Biochemist: The target is a bacterial ribosomal subunit interface protein: MKIDITSRGFTPSSDLLELINSKLLKLDTFDKNISSIKVVLLKESRAEKVELIVQSKKNTYISKCYSSVFEKTMVKAIDNIKSQIQKGKSTY

The starting minibinder is: SEAARRAADELVEEADTWLDEFDLSEKSKRLVRRYIRRARRAVRDRGDVSRERRAFERAAKTMRGDLDYRAAVRVVLKGFDEIEEALRAQ

Structure prediction before any mutation:
């Protein structure tokens, strides 16, 4: 599983990057077929946004979340991905 | 103010989601929930959260043994910042 983190408008701290990697690596317990995850971090004046694109064997899962702090936004985005994995992408 | 109440309500309501994603002891999770609920009450009752913020900063030192304590503290302190900003913008 490969993780690619791109940031826009700021330089992420090492603590933030470590948190992102550690939480994303745990996604393989939900889907063993994840090949890659692309993370885009966007810092705006009133929002710290995260876009996750998770590539799996049969599915692409996409989550776009925002909040005032990247750490909260990241966990919200991961929760959305976990929900998508559990429901599957076929009908519901 | 209504904006400050909404910010406090949102912080409390979202905690069940973001706290569970951090590697924190149950004691630390209870501490976070206690202080953000106290902040919500302080907004409603006094329109000021400065006492609760300082109390949280002191109490959060007991969380330093948890792997994700810095992330959790950052989320809570940012929640206080938003509440205080909303209180000043009235």
């Amino acid at each position: 599983m490969k993780i690619d983190i791109t940031s826009r408008g700021f330089t992420p701290s090492s603590d933030l990057l470590e948190l992102i990697n550690s939480k994303l690596l745990k996604l393989d317990t939900f889907d063993k077929n994840i090949s890659s995850i692309k993370v885009v971090l966007l810092k705006e004046s009133r929002a710290e946004k995260v876009e996750l694109i998770v590539q799996s064997k049969k599915n692409t899962y996409i989550s776009k979340c925002y909040s005032s702090v990247f750490e909260k936004t990241m966990v919200k985005a991961i929760d959305n991905i976990k929900s998508q994995i559990q429901k599957g992408k076929s009908t519901y | 103010s209504e904006a400050a109440r909404r910010a406090a309500d949102e912080l409390v309501e979202e905690a069940d989601t973001w706290l569970d994603e951090f590697d924190l002891s149950e004691k630390s999770k209870r501490l976070v929930r206690r202080y953000i609920r106290r902040a919500r009450r302080a907004v409603r009752d006094r329109g000021d959260v400065s006492r609760e913020r300082r109390a949280f900063e002191r109490a959060a030192k007991t969380m330093r043994g948890d792997l994700d304590y810095r992330a959790a503290v950052r989320v809570v302190l940012k929640g206080f910042d938003e509440i205080e900003e909303a209180l000043r913008a009235q």

Structural biologist: All the structures and binding outcomes here are computed predictions rather than measurements.

Biochemist: True or false: compared with the starting binder, D23Y changes predicted binding very little.

Structural biologist: False; predicted binding deteriorates sharply. The binder's loop residue Asp23 forms salt bridges with target Lys23 and Lys26. Tyrosine removes that charge and adds bulk, either of which may hurt, but the mutant cannot be placed reliably. The starting design remains the current lead.

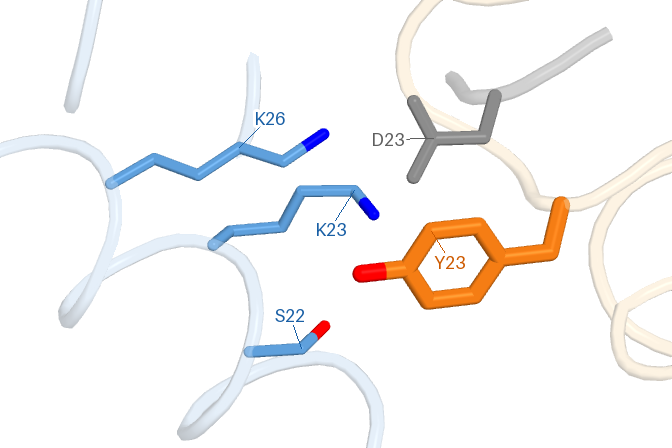
D23Y near target Ser22, Lys23 and Lys26, with the old side chain gray, the new one orange and target residues blue. In every panel, a dashed line is a polar contact in that particular model; the text goes by what most predictions agree on, which may be fewer bonds.

Biochemist: Is E21R/F22V/R70K/K78R harmful or helpful to the complex?

Structural biologist: Harmful, by prediction, so it is dropped. Valine shrinks the binder's loop residue Phe22, which rests against target Leu19, Glu71 and Val75, while arginine reverses the charge of Glu21, partner to target Lys82. With four mutations and no dependable pose, the cause stays open.

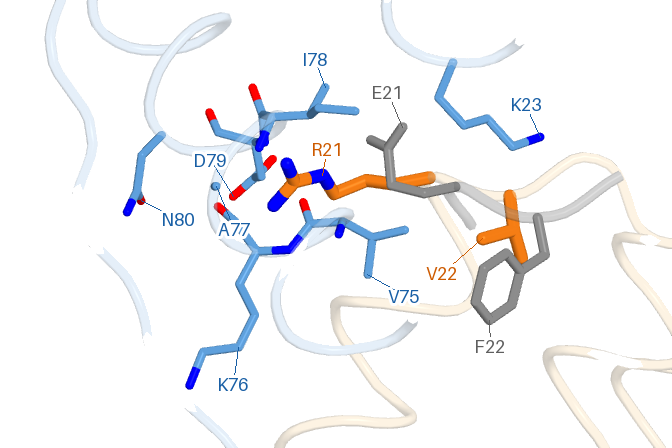
E21R and F22V laid onto the earlier design's pose, near target Lys23, Val75, Ile78 and Asp79.

Biochemist: How would binding shift if the binder took on R70Y?

Structural biologist: It is not expected to shift much, so Arg70 stays. Its salt bridge from helix 4 to target Asp15 gives way to tyrosine packing, and binder Arg74 loses its packing against target Glu71. The new contact may offset those losses.

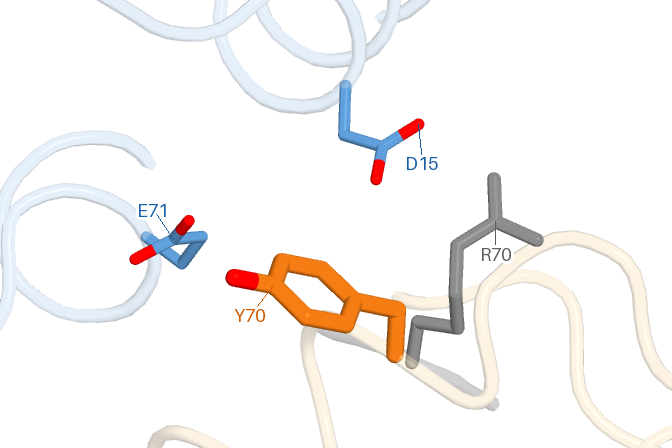
R70Y with target Asp15 and Glu71.

Biochemist: Does E21F bring about stronger binding than the current lead's?

Structural biologist: Yes, stronger binding is predicted, and Phe21 is carried forward. Glu21, in binder helix 1, touches target Val75 and pairs with Lys82, but lies near the like-charged Asp79. Phenylalanine gives up the salt bridge, keeps a backbone hydrogen bond to target Lys23 and packs against Lys23, Val75 and Ile78. It probably gains by covering nonpolar surface and relieving repulsion.

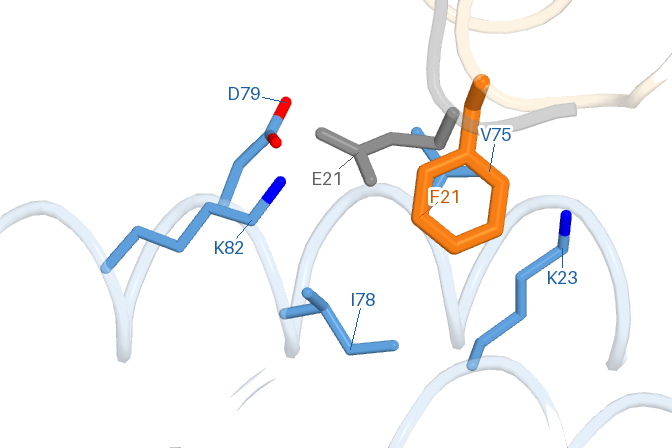
E21F with target Lys23, Val75, Ile78, Asp79 and Lys82.

Biochemist: Does R74N/E82F make the association less stable?

Structural biologist: Yes, the modelled association is less stable, and neither is kept. In helix 4, Asn74 replaces a salt bridge to target Glu71 with a hydrogen bond and no longer reaches Val69. Binder Phe82 trades a hydrogen bond to target Ser68 for packing. Binder Phe22 and Ala71 also lose touch with Glu71. Either mutation could be responsible.

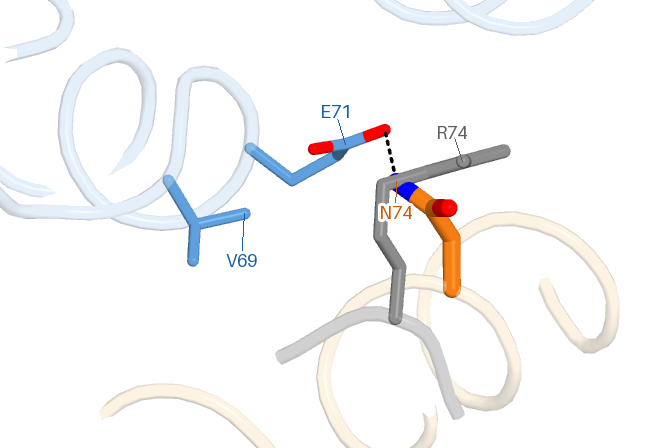
R74N with target Val69 and Glu71.

Biochemist: True or false: L67K/E82D makes little difference to binding.

Structural biologist: False; computed binding improves, and this becomes the current lead. The binder's loop residue Leu67 has no steady contact, whereas lysine grazes target Ser22. Binder Asp82 keeps the hydrogen bond to target Ser68 with a shorter side chain. These small differences don't clearly explain the gain.

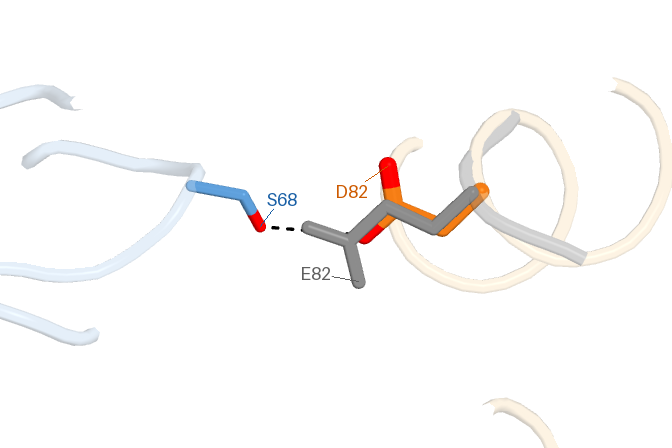
E82D with target Ser68.

Biochemist: Does A71E help or harm the complex?

Structural biologist: It does severe harm in the prediction, so Ala71 stays. This helix 4 alanine nestles against target Leu19 and Glu71. The mutant has no trustworthy pose, but glutamate plausibly crowds the spot and brings two negative charges together.

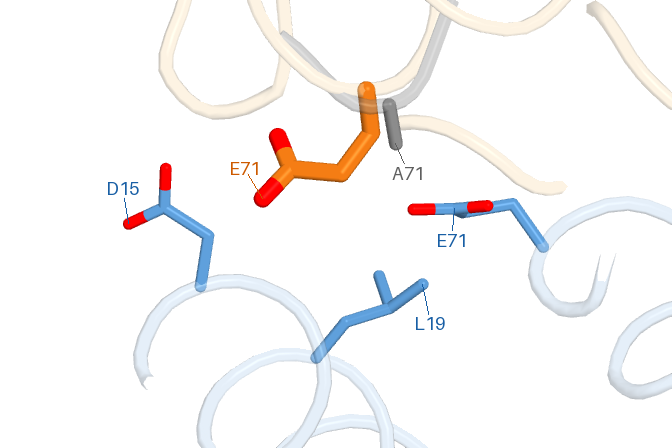
A71E with target Asp15, Leu19 and Glu71.

Biochemist: How would binding respond to E85D?

Structural biologist: Predicted binding hardly moves, and Glu85 is retained. It reaches from helix 4 to target Arg46, while the shorter aspartate finds no steady partner. That salt bridge apparently adds little.

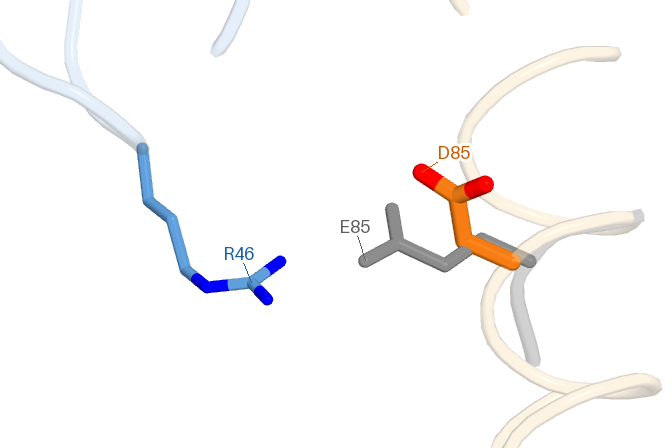
E85D with target Arg46.

Biochemist: Does W18V/K78L give stronger binding?

Structural biologist: No, modelled binding weakens greatly, and the current lead stands. In helix 1, Trp18 packs against target Val75, which valine only brushes. In helix 4, Lys78 lies against target Ser68 and Val69, whereas leucine meets Lys72. Binder Phe21 gains target Met74, but binder Phe22, Arg70 and Ala71 lose contacts with target Glu71, Asp15 and Leu19, respectively. The pair seems to unsettle the wider interface.

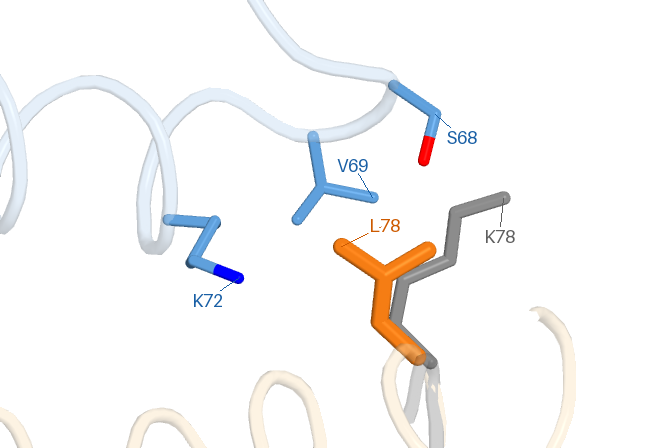
K78L with target Ser68, Val69 and Lys72, the old binder laid onto the new pose.

Biochemist: Does K78R/D82E destabilize the association?

Structural biologist: No, predicted stability is about the same, so the lead is unchanged. Binder Arg78 still lies against target Ser68 and Val69 and adds a hydrogen bond to the Ser68 backbone. Binder Glu82 keeps the hydrogen bond to that serine and adds packing. Both preserve charge, which may be why they are tolerated.

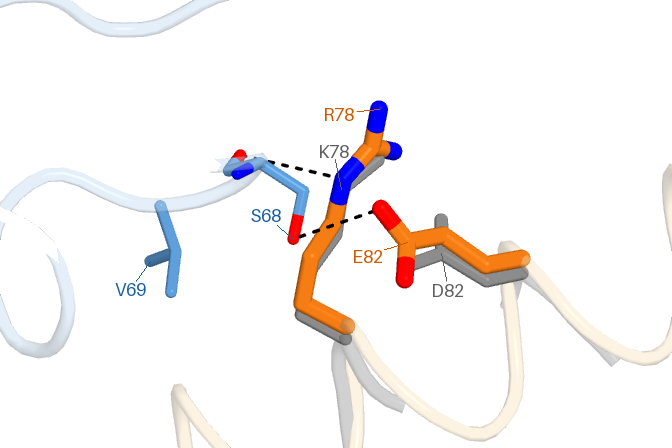
K78R and D82E with target Ser68 and Val69.

Biochemist: True or false: F22Y changes binding very little.

Structural biologist: False; computed binding deteriorates, so Phe22 stays. Tyrosine still contacts target Leu19 and Val75, but exchanges packing against Glu71 for a hydrogen bond to its backbone. That bond may not repay the cost of taking a hydroxyl out of water.

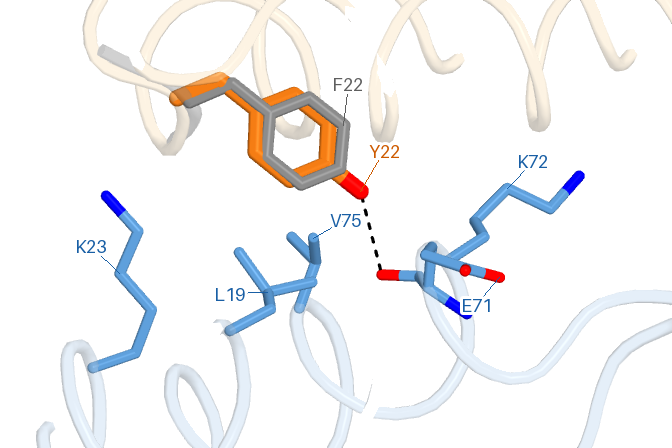
F22Y with target Leu19, Lys23, Glu71, Lys72 and Val75.

Biochemist: Is F21L/D68E/A71G/E85D harmful or helpful?

Structural biologist: Very harmful, by prediction, and it is discarded. Its placement is uncertain, so I can only infer. Binder Leu21 and Gly71 offer less packing surface, glycine can loosen a helix, and lengthening the loop's Asp68 may disturb its salt bridge with target Lys23. E85D alone is neutral, so suspicion falls on the other three.

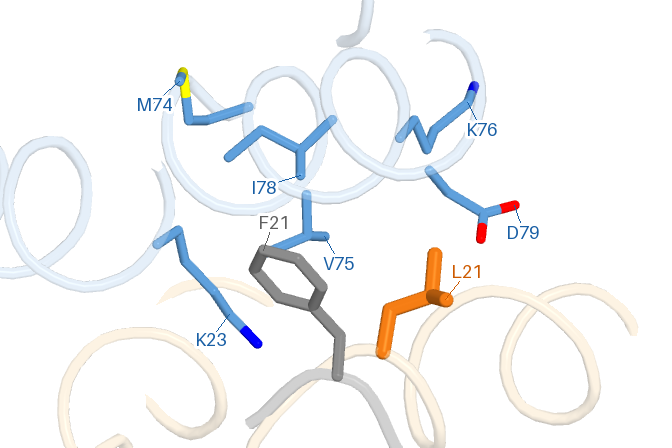
F21L with target Lys23, Met74, Val75, Ile78 and Asp79.

Biochemist: How would binding shift with E14Q/D23S/R70H/D82Q?

Structural biologist: It would be expected to weaken, so none is adopted. In helix 1, Gln14 turns a salt bridge with target Lys72 into a hydrogen bond. Binder His70 packs against target Asp15 without the salt bridge, and binder Gln82 loses the hydrogen bond to target Ser68. Binder Ser23 does hydrogen-bond to target Lys23, which Asp23 only skims in the current lead. The lost charge pairs may matter collectively.

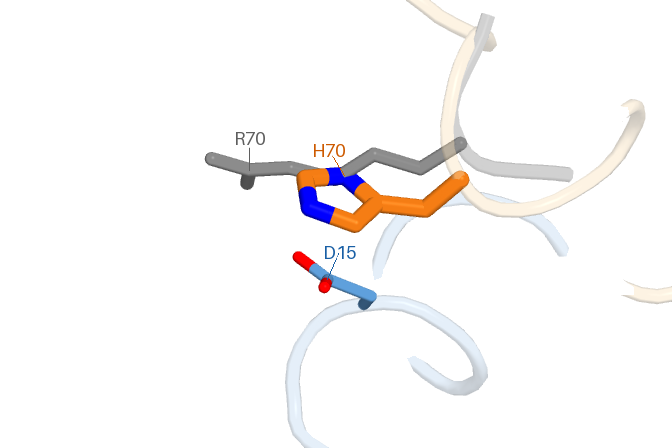
R70H with target Asp15.

Biochemist: Does E2R/R46E/A60K/T62S bring about stronger binding?

Structural biologist: Yes, predicted binding strengthens, and all four join the current lead. Binder position 2 is in helix 1, 46 in helix 2, and 60 and 62 in helix 3. None steadily touches the target before or after, so contacts don't explain this.

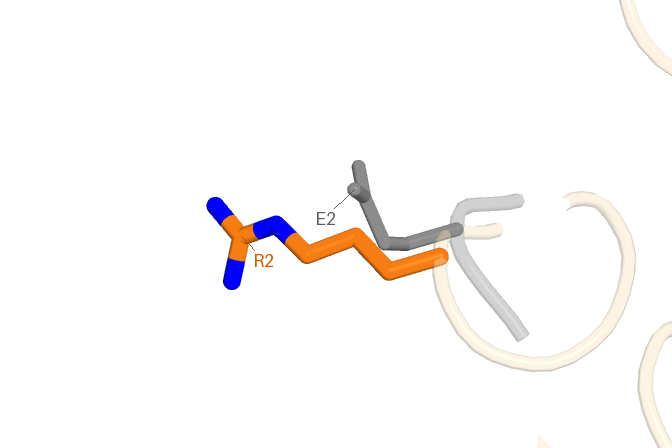
E2R, with no target residue close enough to draw.

Biochemist: Does D23E/R74H make the association less stable?

Structural biologist: Yes, computed stability falls, and the pair is set aside. Binder Glu23 gains salt bridges with target Lys23 and Lys26. Binder His74 packs against target Val69 and Glu71, but offers Glu71 a hydrogen bond in place of a salt bridge, and binder Trp18 loses target Val75. Both mutants that replace Arg74 fare worse, suggesting its charge matters, though neither isolates it.

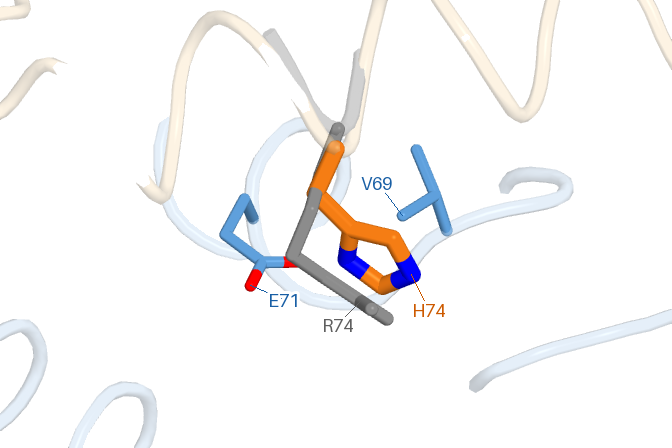
R74H with target Val69 and Glu71.

Biochemist: True or false: F21S/K67D leaves binding nearly unchanged.

Structural biologist: False; modelled binding declines, and the lead holds. Binder Ser21 keeps the backbone bond to target Lys23 and the Val75 contact, and hydrogen-bonds to Asp79, but gives up packing against Lys23 and Ile78. Binder Phe22 loses target Leu19, and binder Trp18 moves from target Val75 to Lys72. Neither residue at binder position 67 makes steady contact, so losing the ring is the likelier, though unproven, cause.

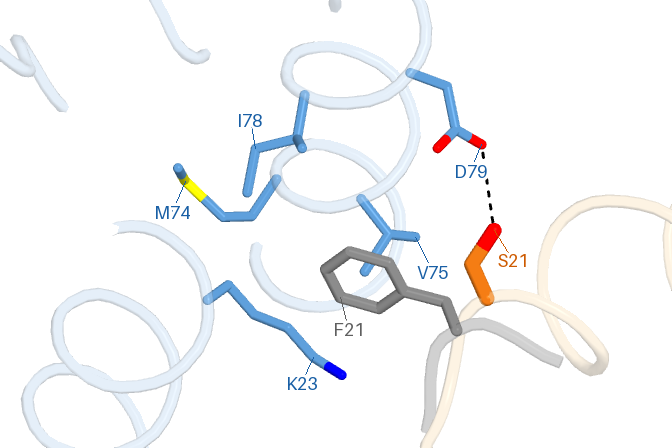
F21S with target Lys23, Met74, Val75, Ile78 and Asp79.

Biochemist: Is W18F/F21I/R37E/K60A harmful or helpful?

Structural biologist: Harmful, according to the prediction, so it is not kept. Binder Phe18 and Ile21 retain their predecessors' partners, while positions 37 and 60, in helices 2 and 3, have none. Binder Thr17 gains target Val75 and Asp79, but binder Phe22 and Ala71 lose target Glu71. The smaller side chains may seat the binder differently, though the charge changes could also contribute.

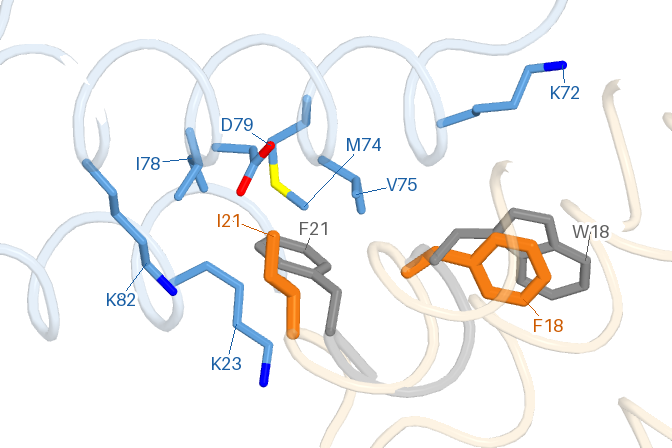
F21I and W18F with target residues including Lys23, Lys72, Val75 and Ile78.

Biochemist: Which design comes out best overall?

Structural biologist: The one carrying E2R/E21F/R46E/A60K/T62S/L67K/E82D. It is predicted to bind far better than the start, with a confidently modelled interface. Its sequence is: SRAARRAADELVEEADTWLDFFDLSEKSKRLVRRYIRRARRAVRDEGDVSRERRAFERAKKSMRGDKDYRAAVRVVLKGFDDIEEALRAQ

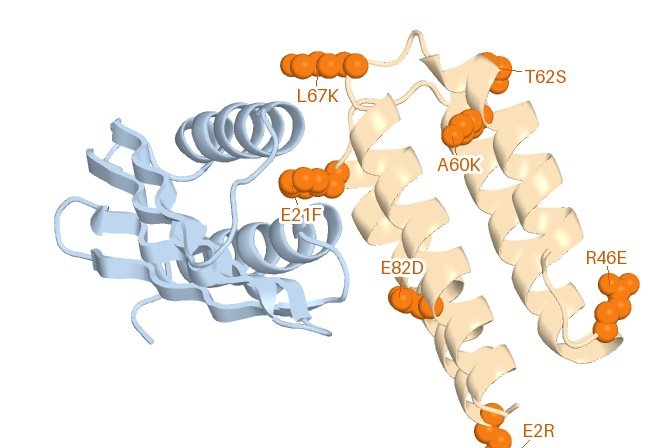
The whole final complex, target pale blue and binder pale orange, with side chains that differ from the start as orange spheres.

Biochemist: What does this target want from a binder?

Structural biologist: The predictions favor a nonpolar core, with binder Trp18, Phe21 and Phe22 covering target Leu19, Val75 and Ile78, a small Ala71 against target Leu19 and Glu71, and binder Val75 against target Glu71 and Lys72. Phe21 is the only gain traced to a single mutation.

Around that core they favor complementary charges: binder Glu14, Asp68 and Arg74 facing target Lys72, Lys23 and Glu71, respectively. Near target Ser68, a basic residue at binder position 78 and an acidic one at 82 suit the site. Binder position 70 accepts arginine or tyrosine, and 85 either acid.

They disfavor tyrosine at binder positions 22 or 23 and glutamate at 71. Less certainly, since the evidence comes from combined mutations, they argue against shrinking the aromatic residues or removing Arg74's charge.